# Mutating a minibinder against a DUF3455 domain-containing protein

Our target was a DUF3455 domain-containing protein: MTILQHRCPVAFTIATCLVCGSVWAQSAAEHHIWQDKRKFEPYSRTAKSITGAIRLSGNPDFATPGSKMAMTFGNGKKVGLTSVGASWRQWDETDDKKATAEVFKLSRDPGSLRNGNTLCGDPKSGPAQYVVFLERSTFGDSSPLLGMAVFGSKEVPHDINSQSLCGTFSYSTD

We started from this 63-residue minibinder: MVEFPLDENRILVVSYYPETGGFAFQVKVRDGDGWVLKNEDVDISDELEERAKAAAIRAAAAQ

Here is the predicted structure of the unmutated complex.
């Protein structure tokens, strides 16, 4: 190590900040919108026309593989969701940044929903097998949206660019 | 139903359901030599949305 490089006081300030226990201060439980037991009103045109409002219920522990939730659609159909775990990747189709998401396996494709539509639309794109929830930013002071991406393959989706992507939906959190 | 090109790879598909008074907004996405209907949300102008709804109503009435 060169002695000349250690004359800069700014470098010691950075190292001090790293030691100031930021590690233990970040141990608080993480909470996300999809952990809320509530009804979410449809925001996207796809949500309005296909799912209607959705209700999320069950045990909402974040990123615990095997943990279960349920999703109830506007027409009253209900499916189980089993967590595969958290994912930190590009999950928003409108944004090239990585986002925190949680991947869930569907217990079944619910079939016909609002207006006879299905989660994946074309039978060739389904059946729906995975749902990924994320938080999406909005303009202004509005609350974030609950984003939902649906995938129609037995393979666990890697990110929003997975070929099995068959639908994207968003819901109001107000 | 009615179709509106969005770009080289995507076609907006809009349907009207007289029984419920509802609409569906879907997208055909190019897949090789053909198209696959998907429920991908797209950002369209209010003008296009209203025009598409009106056209879908007319198309349903013509059946």
């Amino acid at each position: 190590m060169t002695i000349l490089q250690h004359r800069c006081p700014v470098a010691f300030t950075i190292a001090t900040c790293l030691v100031c226990g930021s590690v233990w201060a970040q141990s608080a439980a993480e909470h996300h919108i999809w952990q809320d037991k509530r009804k979410f009103e449809p925001y996207s045109r796809t949500a309005k026309s296909i799912t209607g409002a959705i209700r999320l219920s069950g045990n909402p522990d974040f990123a615990t593989p095997g943990s279960k939730m349920a999703m109830t659609f506007g027409n009253g159909k209900k499916v189980g969701l089993t967590s595969v775990g958290a994912s930190w990747r590009q999950w928003d189709e409108t944004d090239d940044k990585k986002a925190t998401a949680e991947v869930f396996k569907l217990s079944r494709d619910p079939g016909s929903l609002r207006n006879g539509n299905t989660l994946c639309g074309d039978p060739k794109s389904g059946p729906a097998q995975y749902v990924v929830f994320l938080e999406r930013s909005t303009f202004g002071d509005s609350s974030p949206l609950l984003g939902m991406a649906v995938f129609g393959s037995k393979e666990v989706p890697h990110d929003i660019n997975s070929q099995s992507l068959c639908g994207t939906f968003s819901y109001s959190t107000d | 139903m009615v179709e509106f090109p969005l770009d080289e790879n995507r076609i907006l598909v809009v349907s009207y359901y007289p029984e419920t008074g509802g609409f569906a907004f879907q997208v055909k996405v190019r897949d090789g030599d053909g198209w696959v209907l998907k429920n991908e949300d797209v950002d369209i102008s209010d003008e296009l949305e209203e025009r598409a709804k009106a056209a879908a109503i007319r198309a349903a009435a013509a059946q």

Every structure and every effect on binding described here was computed, not measured.

## Mutant 1: Val36Arg/Asp41Ala

Let's begin on the binder's fourth strand, where Val36 rested against target Asp122. In the following loop, Asp41 touched target Ser44 and hydrogen-bonded through its backbone to target Thr168.

This mutant scored below the starting design, our running best. It could not be placed reliably on the target, so we had no new contacts to explain why.

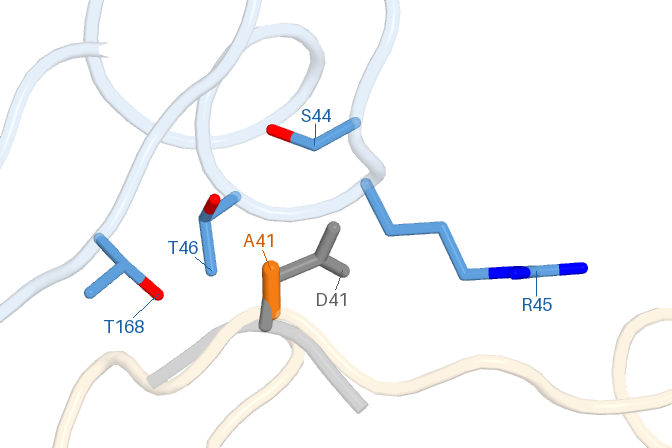
Asp41Ala, with the old side chain gray, the new one orange, and target Ser44, Arg45, Thr46 and Thr168 blue. Dashes in these pictures mark polar contacts in a single prediction; the description keeps to bonds found in a majority of the models.

## Mutant 2: Phe23Ile/Asn39Tyr

Binder Phe23, on strand three, only grazed target Ser49 and Asn115. Asn39, on strand four, touched target Ile50 and Phe169, hydrogen-bonded to the target backbone at Thr118 and Leu119, and paired backbones with target Cys166 and Thr168.

The pair was predicted to be damaging. No dependable binding geometry emerged; perhaps tyrosine was too bulky for asparagine's niche.

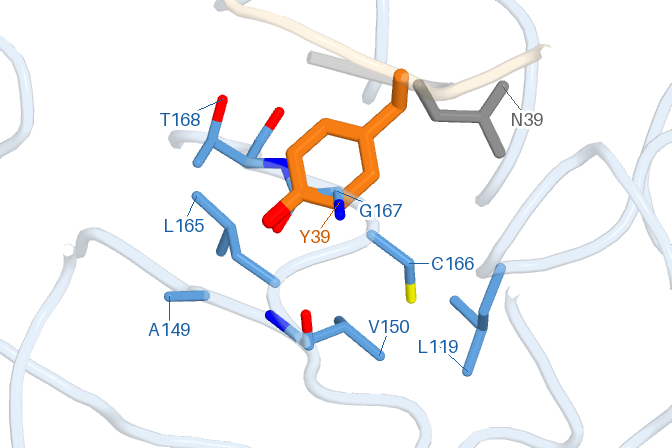
Asn39Tyr, laid onto the earlier design's pose, near target Leu119, Cys166 and Thr168.

## Mutant 3: Leu37Tyr/Lys38Phe

Back on the binder's fourth strand, Leu37 shared a backbone hydrogen bond with target Asp122. Lys38 bonded to the backbone of target Leu165 and lay against target Cys166.

These aromatic replacements scored below the running best, and the binder's placement was uncertain. Losing lysine's hydrogen-bonding side chain may have contributed.

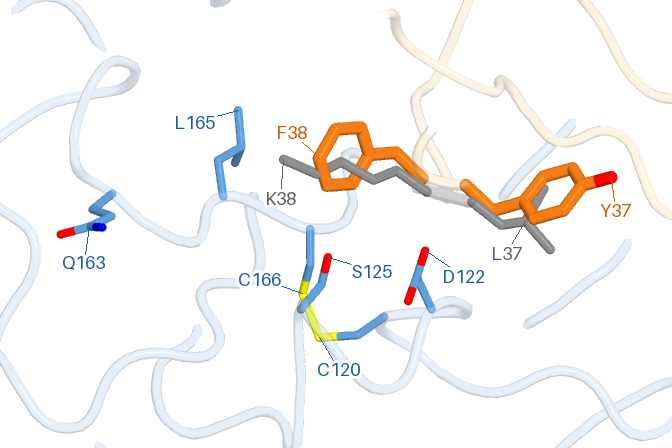
Leu37Tyr/Lys38Phe beside target Asp122, Leu165 and Cys166.

## Mutant 4: Asp41Asn/Glu49Gln

Here two binder acids became amides: Asp41, beside target Ser44 and Thr168, and Glu49, which reached from the helix to form a salt bridge with target Arg45.

The change was predicted to be damaging. We had no trustworthy complex, but neutral glutamine cannot form a salt bridge, so lost charge was a plausible cause.

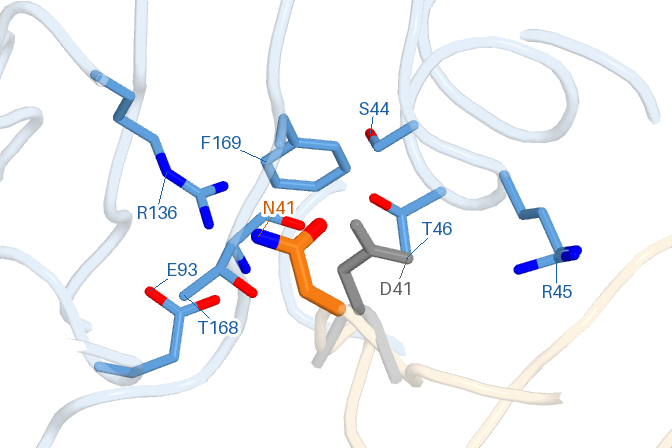
Asp41Asn, overlaid on the earlier pose, near target Ser44, Arg45 and Thr168.

## Mutant 5: Tyr17Asn/Asn39Leu

On the binder's second strand, Tyr17 leaned on target Asn115 and hydrogen-bonded to target Asn117. Asn39, remember, bonded to the target backbone at Thr118 and Leu119.

This mutant scored below the running best, with no clear docking position. Leucine approximates asparagine's size but lacks its amide, and may have left those backbone groups without a partner.

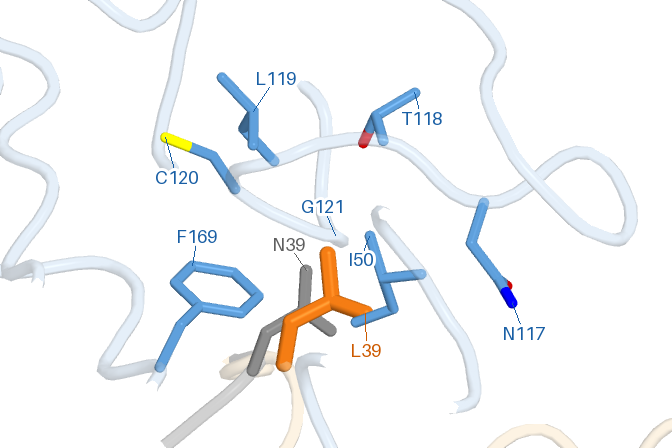
Asn39Leu, overlaid on the earlier pose, among target Ile50, Thr118 and Leu119.

## Mutant 6: Thr20Tyr/Asp41His

Now consider two binder loop residues. Thr20 hydrogen-bonded to target Asn115, while Asp41 met target Ser44 and Thr168.

Putting rings at both positions was predicted to be damaging. The contacts could not be determined, so crowding by the larger side chains remained only a guess.

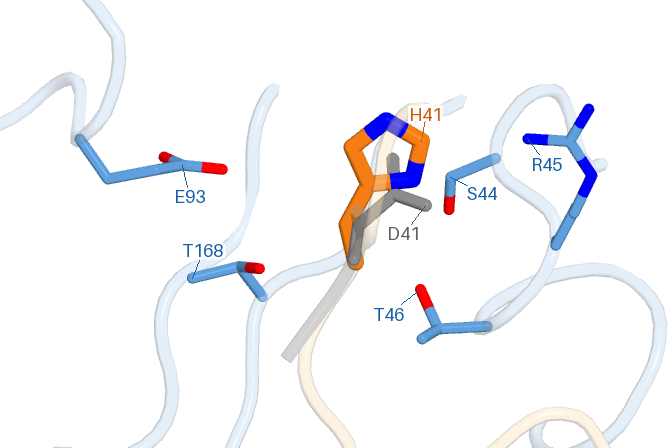
Asp41His, overlaid on the earlier pose, near target Ser44, Glu93 and Thr168.

## Mutant 7: Leu37Ala/Glu40Leu

Both mutations fell on the binder's fourth strand. Leu37 had its backbone bond to target Asp122, and Glu40 only brushed target Thr46 and the stretch from Leu165 to Thr168.

This mutant scored far above the starting design and became the running best. Leu40 settled against target Leu165 and Gly167, and Ala37's backbone bonded to target Ser125. Binder Lys38 gained a hydrogen bond to the backbone of target Gln163, while Val36 lost touch with target Asp122. Replacing a loosely engaged charge with hydrophobic packing could explain the gain, although neither mutation was tested alone.

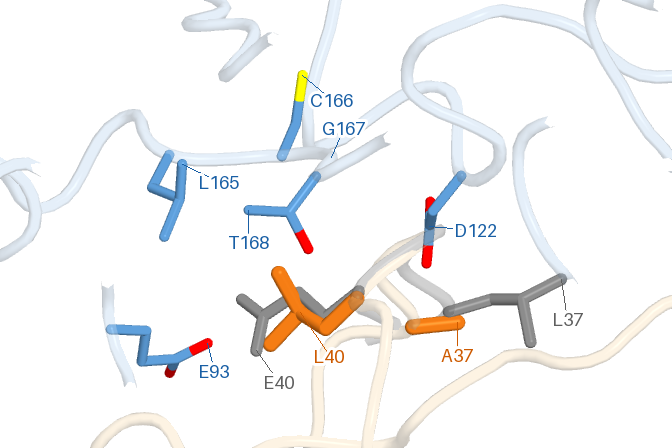
Leu37Ala/Glu40Leu with target Asp122, Leu165 and Gly167.

## Mutant 8: Phe25Leu/Leu40Ala

Next, two binder side chains shrank. Phe25, on strand three, had rested on target Arg45, and the newly installed Leu40 on target Leu165 and Gly167.

The combination was predicted to be severely damaging, and gave no convincing complex. Both mutations removed nonpolar surface, so either might have cost useful packing.

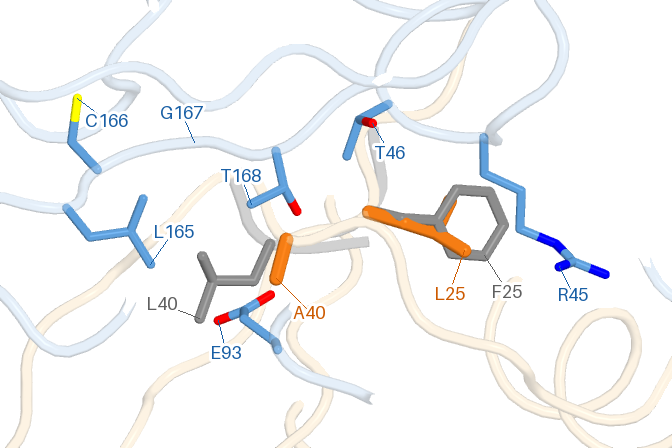
Phe25Leu/Leu40Ala with target Arg45, Leu165 and Gly167.

## Mutant 9: Asp41Ser

This time binder Asp41 changed alone. It had touched target Ser44 and made a backbone hydrogen bond to target Thr168.

Serine scored below the running best. The backbone bond survived, but the contact with target Ser44 disappeared. That suggested aspartate's side chain itself contributed, through its shape, its charge or both.

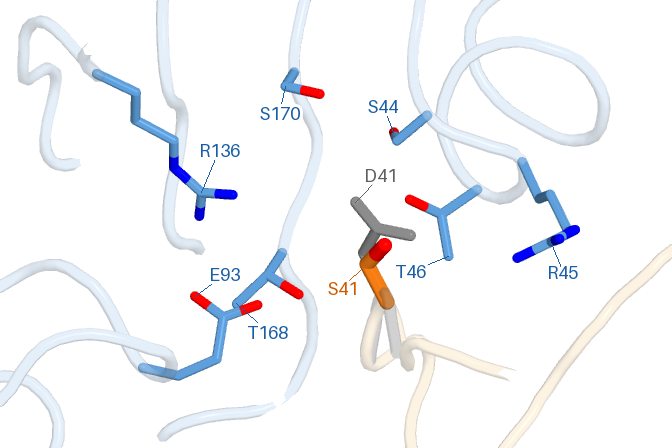
Asp41Ser near target Ser44, Arg136 and Thr168.

## Mutant 10: Thr20Gly/Ile44Leu

In the binder's loops, Thr20 hydrogen-bonded to target Asn115, and Ile44 lay against target Arg45.

The pair was predicted to be tolerated, scoring about level with the running best, which we kept. Leu44 still met target Arg45, while Gly20 hardly reached target Asn115. Apparently a similar hydrophobic residue served at 44 and threonine's bond was dispensable, unless opposing effects cancelled.

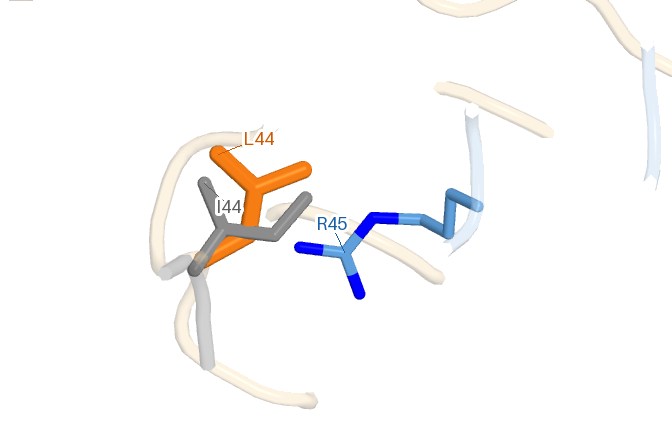
Ile44Leu beside target Arg45.

## Mutant 11: Phe25Glu/Asn39Ile

Binder Phe25, the ring against target Arg45, became an acid. Asn39, which touched target Ile50 and bonded to target Thr118 and Leu119, became branched and nonpolar.

The mutant scored far below the running best and had no well-defined placement. Any attraction between glutamate and arginine presumably failed to make up for losing the ring, the amide or both.

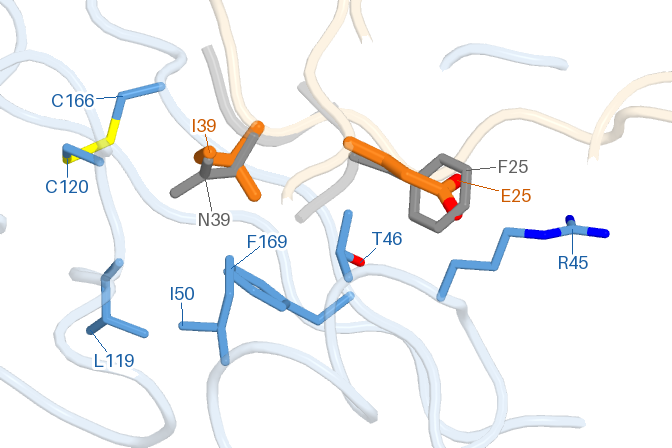
Phe25Glu/Asn39Ile with target Arg45, Ile50 and Leu119.

## Mutant 12: Phe25Trp

Staying at binder position 25, the phenyl ring against target Arg45 was exchanged for an indole.

This was predicted to be advantageous, and Trp25 joined the running best. It contacted the same arginine, and as a lone mutation it could take the credit. A broader aromatic face probably offered more packing and a better cation–π interaction.

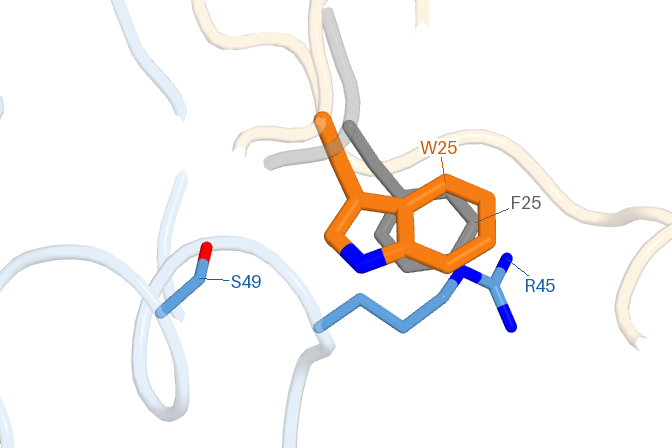
Phe25Trp beside target Arg45 and Ser49.

## Mutant 13: Asp41His/Glu49Gln

We return to the binder's acids. Asp41 now lay against both Ser44 and Thr168 of the target, and Glu49 held its salt bridge to target Arg45.

Replacing both scored far below the running best. The bound arrangement was unresolved, but as in mutant 4, removing negative charge near the arginine was a reasonable suspect.

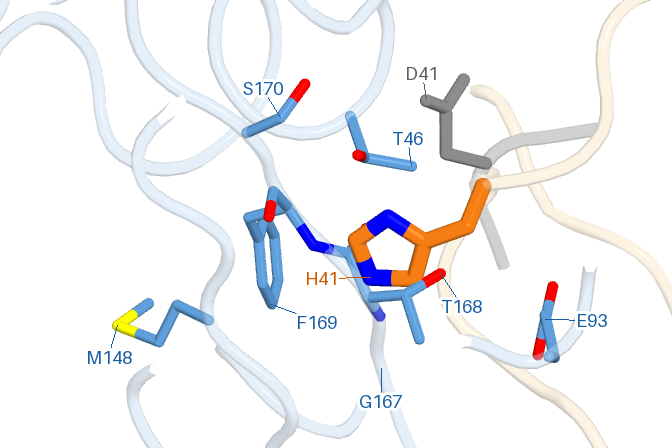
Asp41His, overlaid on the earlier pose, near target Thr46, Glu93 and Thr168.

## Mutant 14: Lys38Ile/Asp41Leu

Binder Lys38 lay along target Leu165 and Cys166, hydrogen-bonding to the former's backbone. Asp41 sat against target Ser44 and Thr168.

Making both hydrophobic was predicted to be strongly damaging, and left no reliable contacts to inspect. These sites may have needed polar groups, even though the position just before Asp41 accommodated leucine.

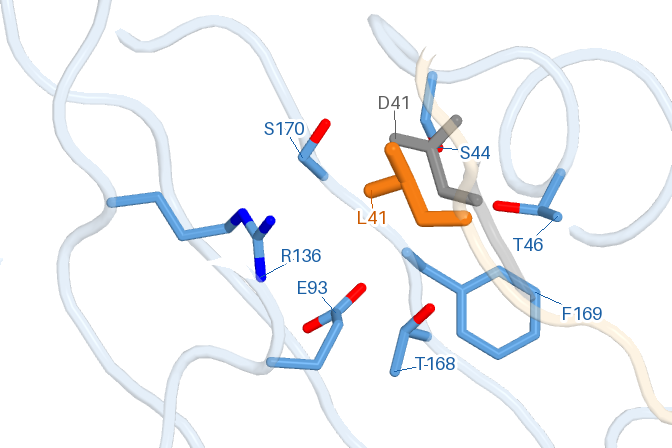
Asp41Leu near target Ser44, Arg136 and Thr168.

## Mutant 15: Tyr17His/Asn39Met

Binder Tyr17 engaged target Asn115 and Asn117, while Asn39's amide bonded to the target backbone at Thr118 and Leu119.

The result scored far below the running best. His17 still touched target Asn115 but lost the bond to Asn117. Met39 kept the backbone pairing and contacted target Ile50, Asn117, Leu119, Cys120 and Gly121, yet the amide's hydrogen bonds were gone. Notice that broader packing apparently could not replace specific polar bonds, though either mutation may have been responsible.

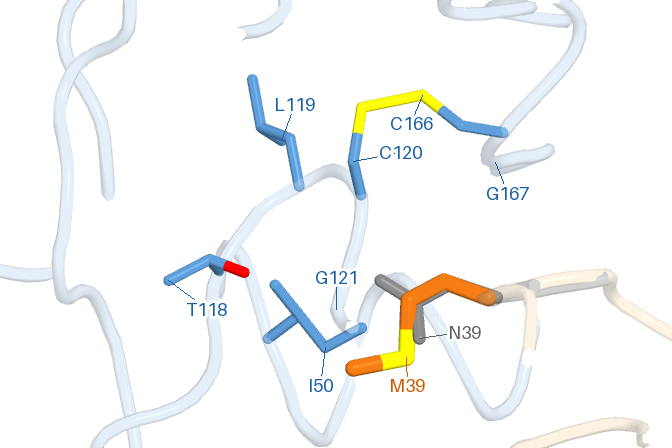
Asn39Met among target Ile50, Thr118, Leu119 and Cys120.

## Mutant 16: Tyr17Asn/Glu19Arg

Binder Tyr17, the partner of target Asn115 and Asn117, now changed alongside Glu19, a loop residue with no lasting target contact.

This mutant scored above the running best and replaced it. Asn17 hydrogen-bonded to the backbone of target Asn115, while Arg19 found no consistent partner. Binder Thr20 gained packing against target Asn115, and Phe23 gained a backbone bond to target Asn117. The smaller residue at 17 may have let this region settle closer, although Arg19 could have acted indirectly. In hindsight, Asn39Leu looked the likelier problem in mutant 5.

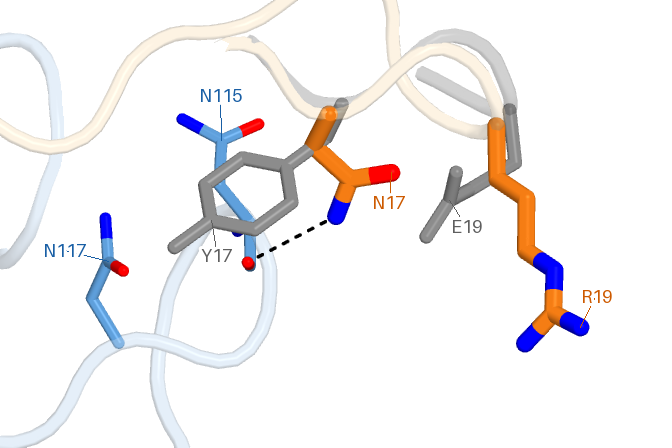
Tyr17Asn/Glu19Arg with target Asn115 and Asn117.

## Mutant 17: Thr20Asn/Asn39Leu

By now binder Thr20 both touched and hydrogen-bonded to target Asn115. Asn39 retained its bonds to target Thr118 and Leu119.

These mutations were predicted to be highly damaging, with no credible bound structure. Since position 20 had accepted glycine earlier, suspicion fell mainly on the missing amide at 39.

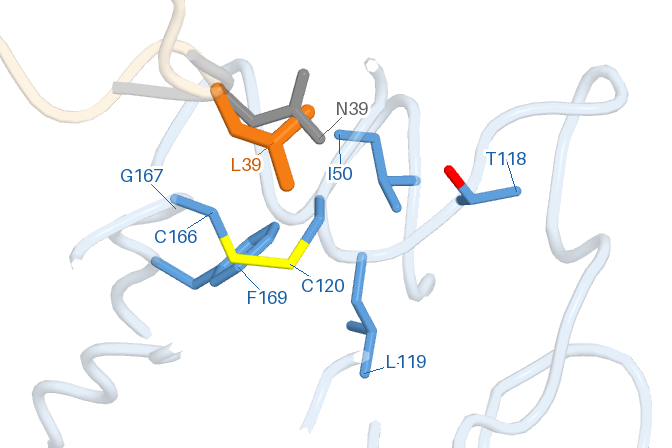
Asn39Leu, overlaid on the earlier pose, near target Ile50, Thr118 and Leu119.

## Mutant 18: Asp41Ser/Ile44Arg

In the loop after the binder's fourth strand, Asp41 contacted target Ser44 and Thr168, and Ile44 flanked target Arg45.

This pair scored far below the running best and could not be positioned with confidence. Serine had already been unfavorable alone, and a positive charge beside target Arg45 may have added repulsion.

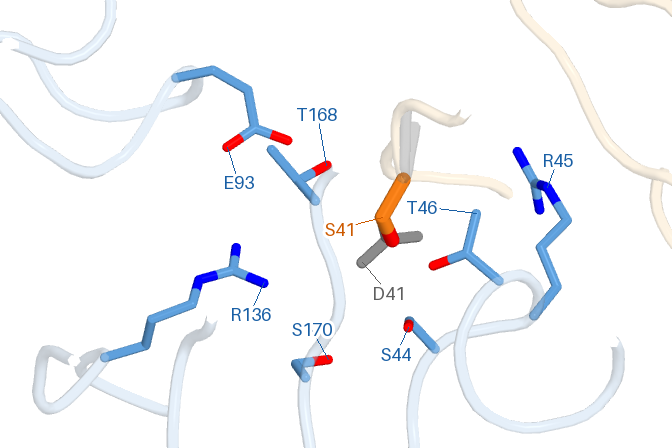
Asp41Ser near target Ser44, Arg45 and Thr168.

## Mutant 19: Val42Ile/Glu49Met

Both binder residues engaged target Arg45: loop residue Val42 through a backbone hydrogen bond, and Glu49 through packing and a salt bridge.

The mutant was predicted to be severely damaging. Ile42 kept the backbone bond and Met49 still touched the arginine, but the salt bridge vanished, and binder Leu40 lost contact with target Gly167. The missing charge was the simplest explanation, though isoleucine's extra bulk could have contributed.

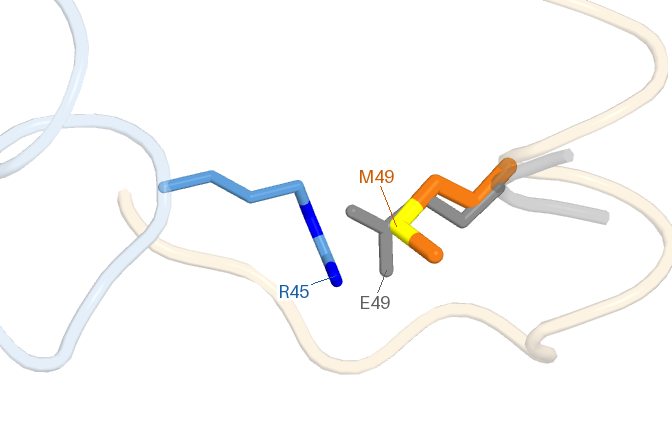
Glu49Met beside target Arg45.

## What the predictions favored

The overall best was mutant 16, which carried Tyr17Asn/Glu19Arg/Phe25Trp/Leu37Ala/Glu40Leu. It scored far above the starting design, with a confidently predicted interface.

Here is its sequence: MVEFPLDENRILVVSYNPRTGGFAWQVKVRDGDGWVAKNLDVDISDELEERAKAAAIRAAAAQ

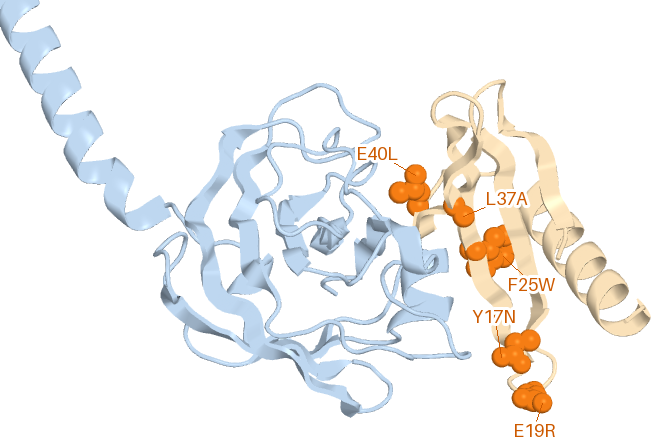
The final complex, with the target pale blue, the binder pale orange and side chains that differ from the start as orange spheres.

So what did this target want? First, the predictions favored a binder strand paired with target Cys166 and Thr168, with Asn39 reaching the target backbone at Thr118 and Leu119. Around it, they favored hydrogen-bonding Lys38, acidic Asp41, and hydrophobic Leu40 together with small Ala37.

Second, they favored surrounding target Arg45 with a broad aromatic at binder position 25, the backbone of 42, an aliphatic residue at 44 and an acid at 49. Near target Asn115 and Asn117, they preferred a compact, polar Asn17 on the binder, accompanied by Arg19, while position 20 seemed more forgiving.

As for what to avoid, every mutant that replaced binder Asn39, Asp41 or Glu49 scored below its running best, although only Asp41 was changed alone. The predictions favored keeping those polar groups, keeping positive charge away from target Arg45, and adding packing around them.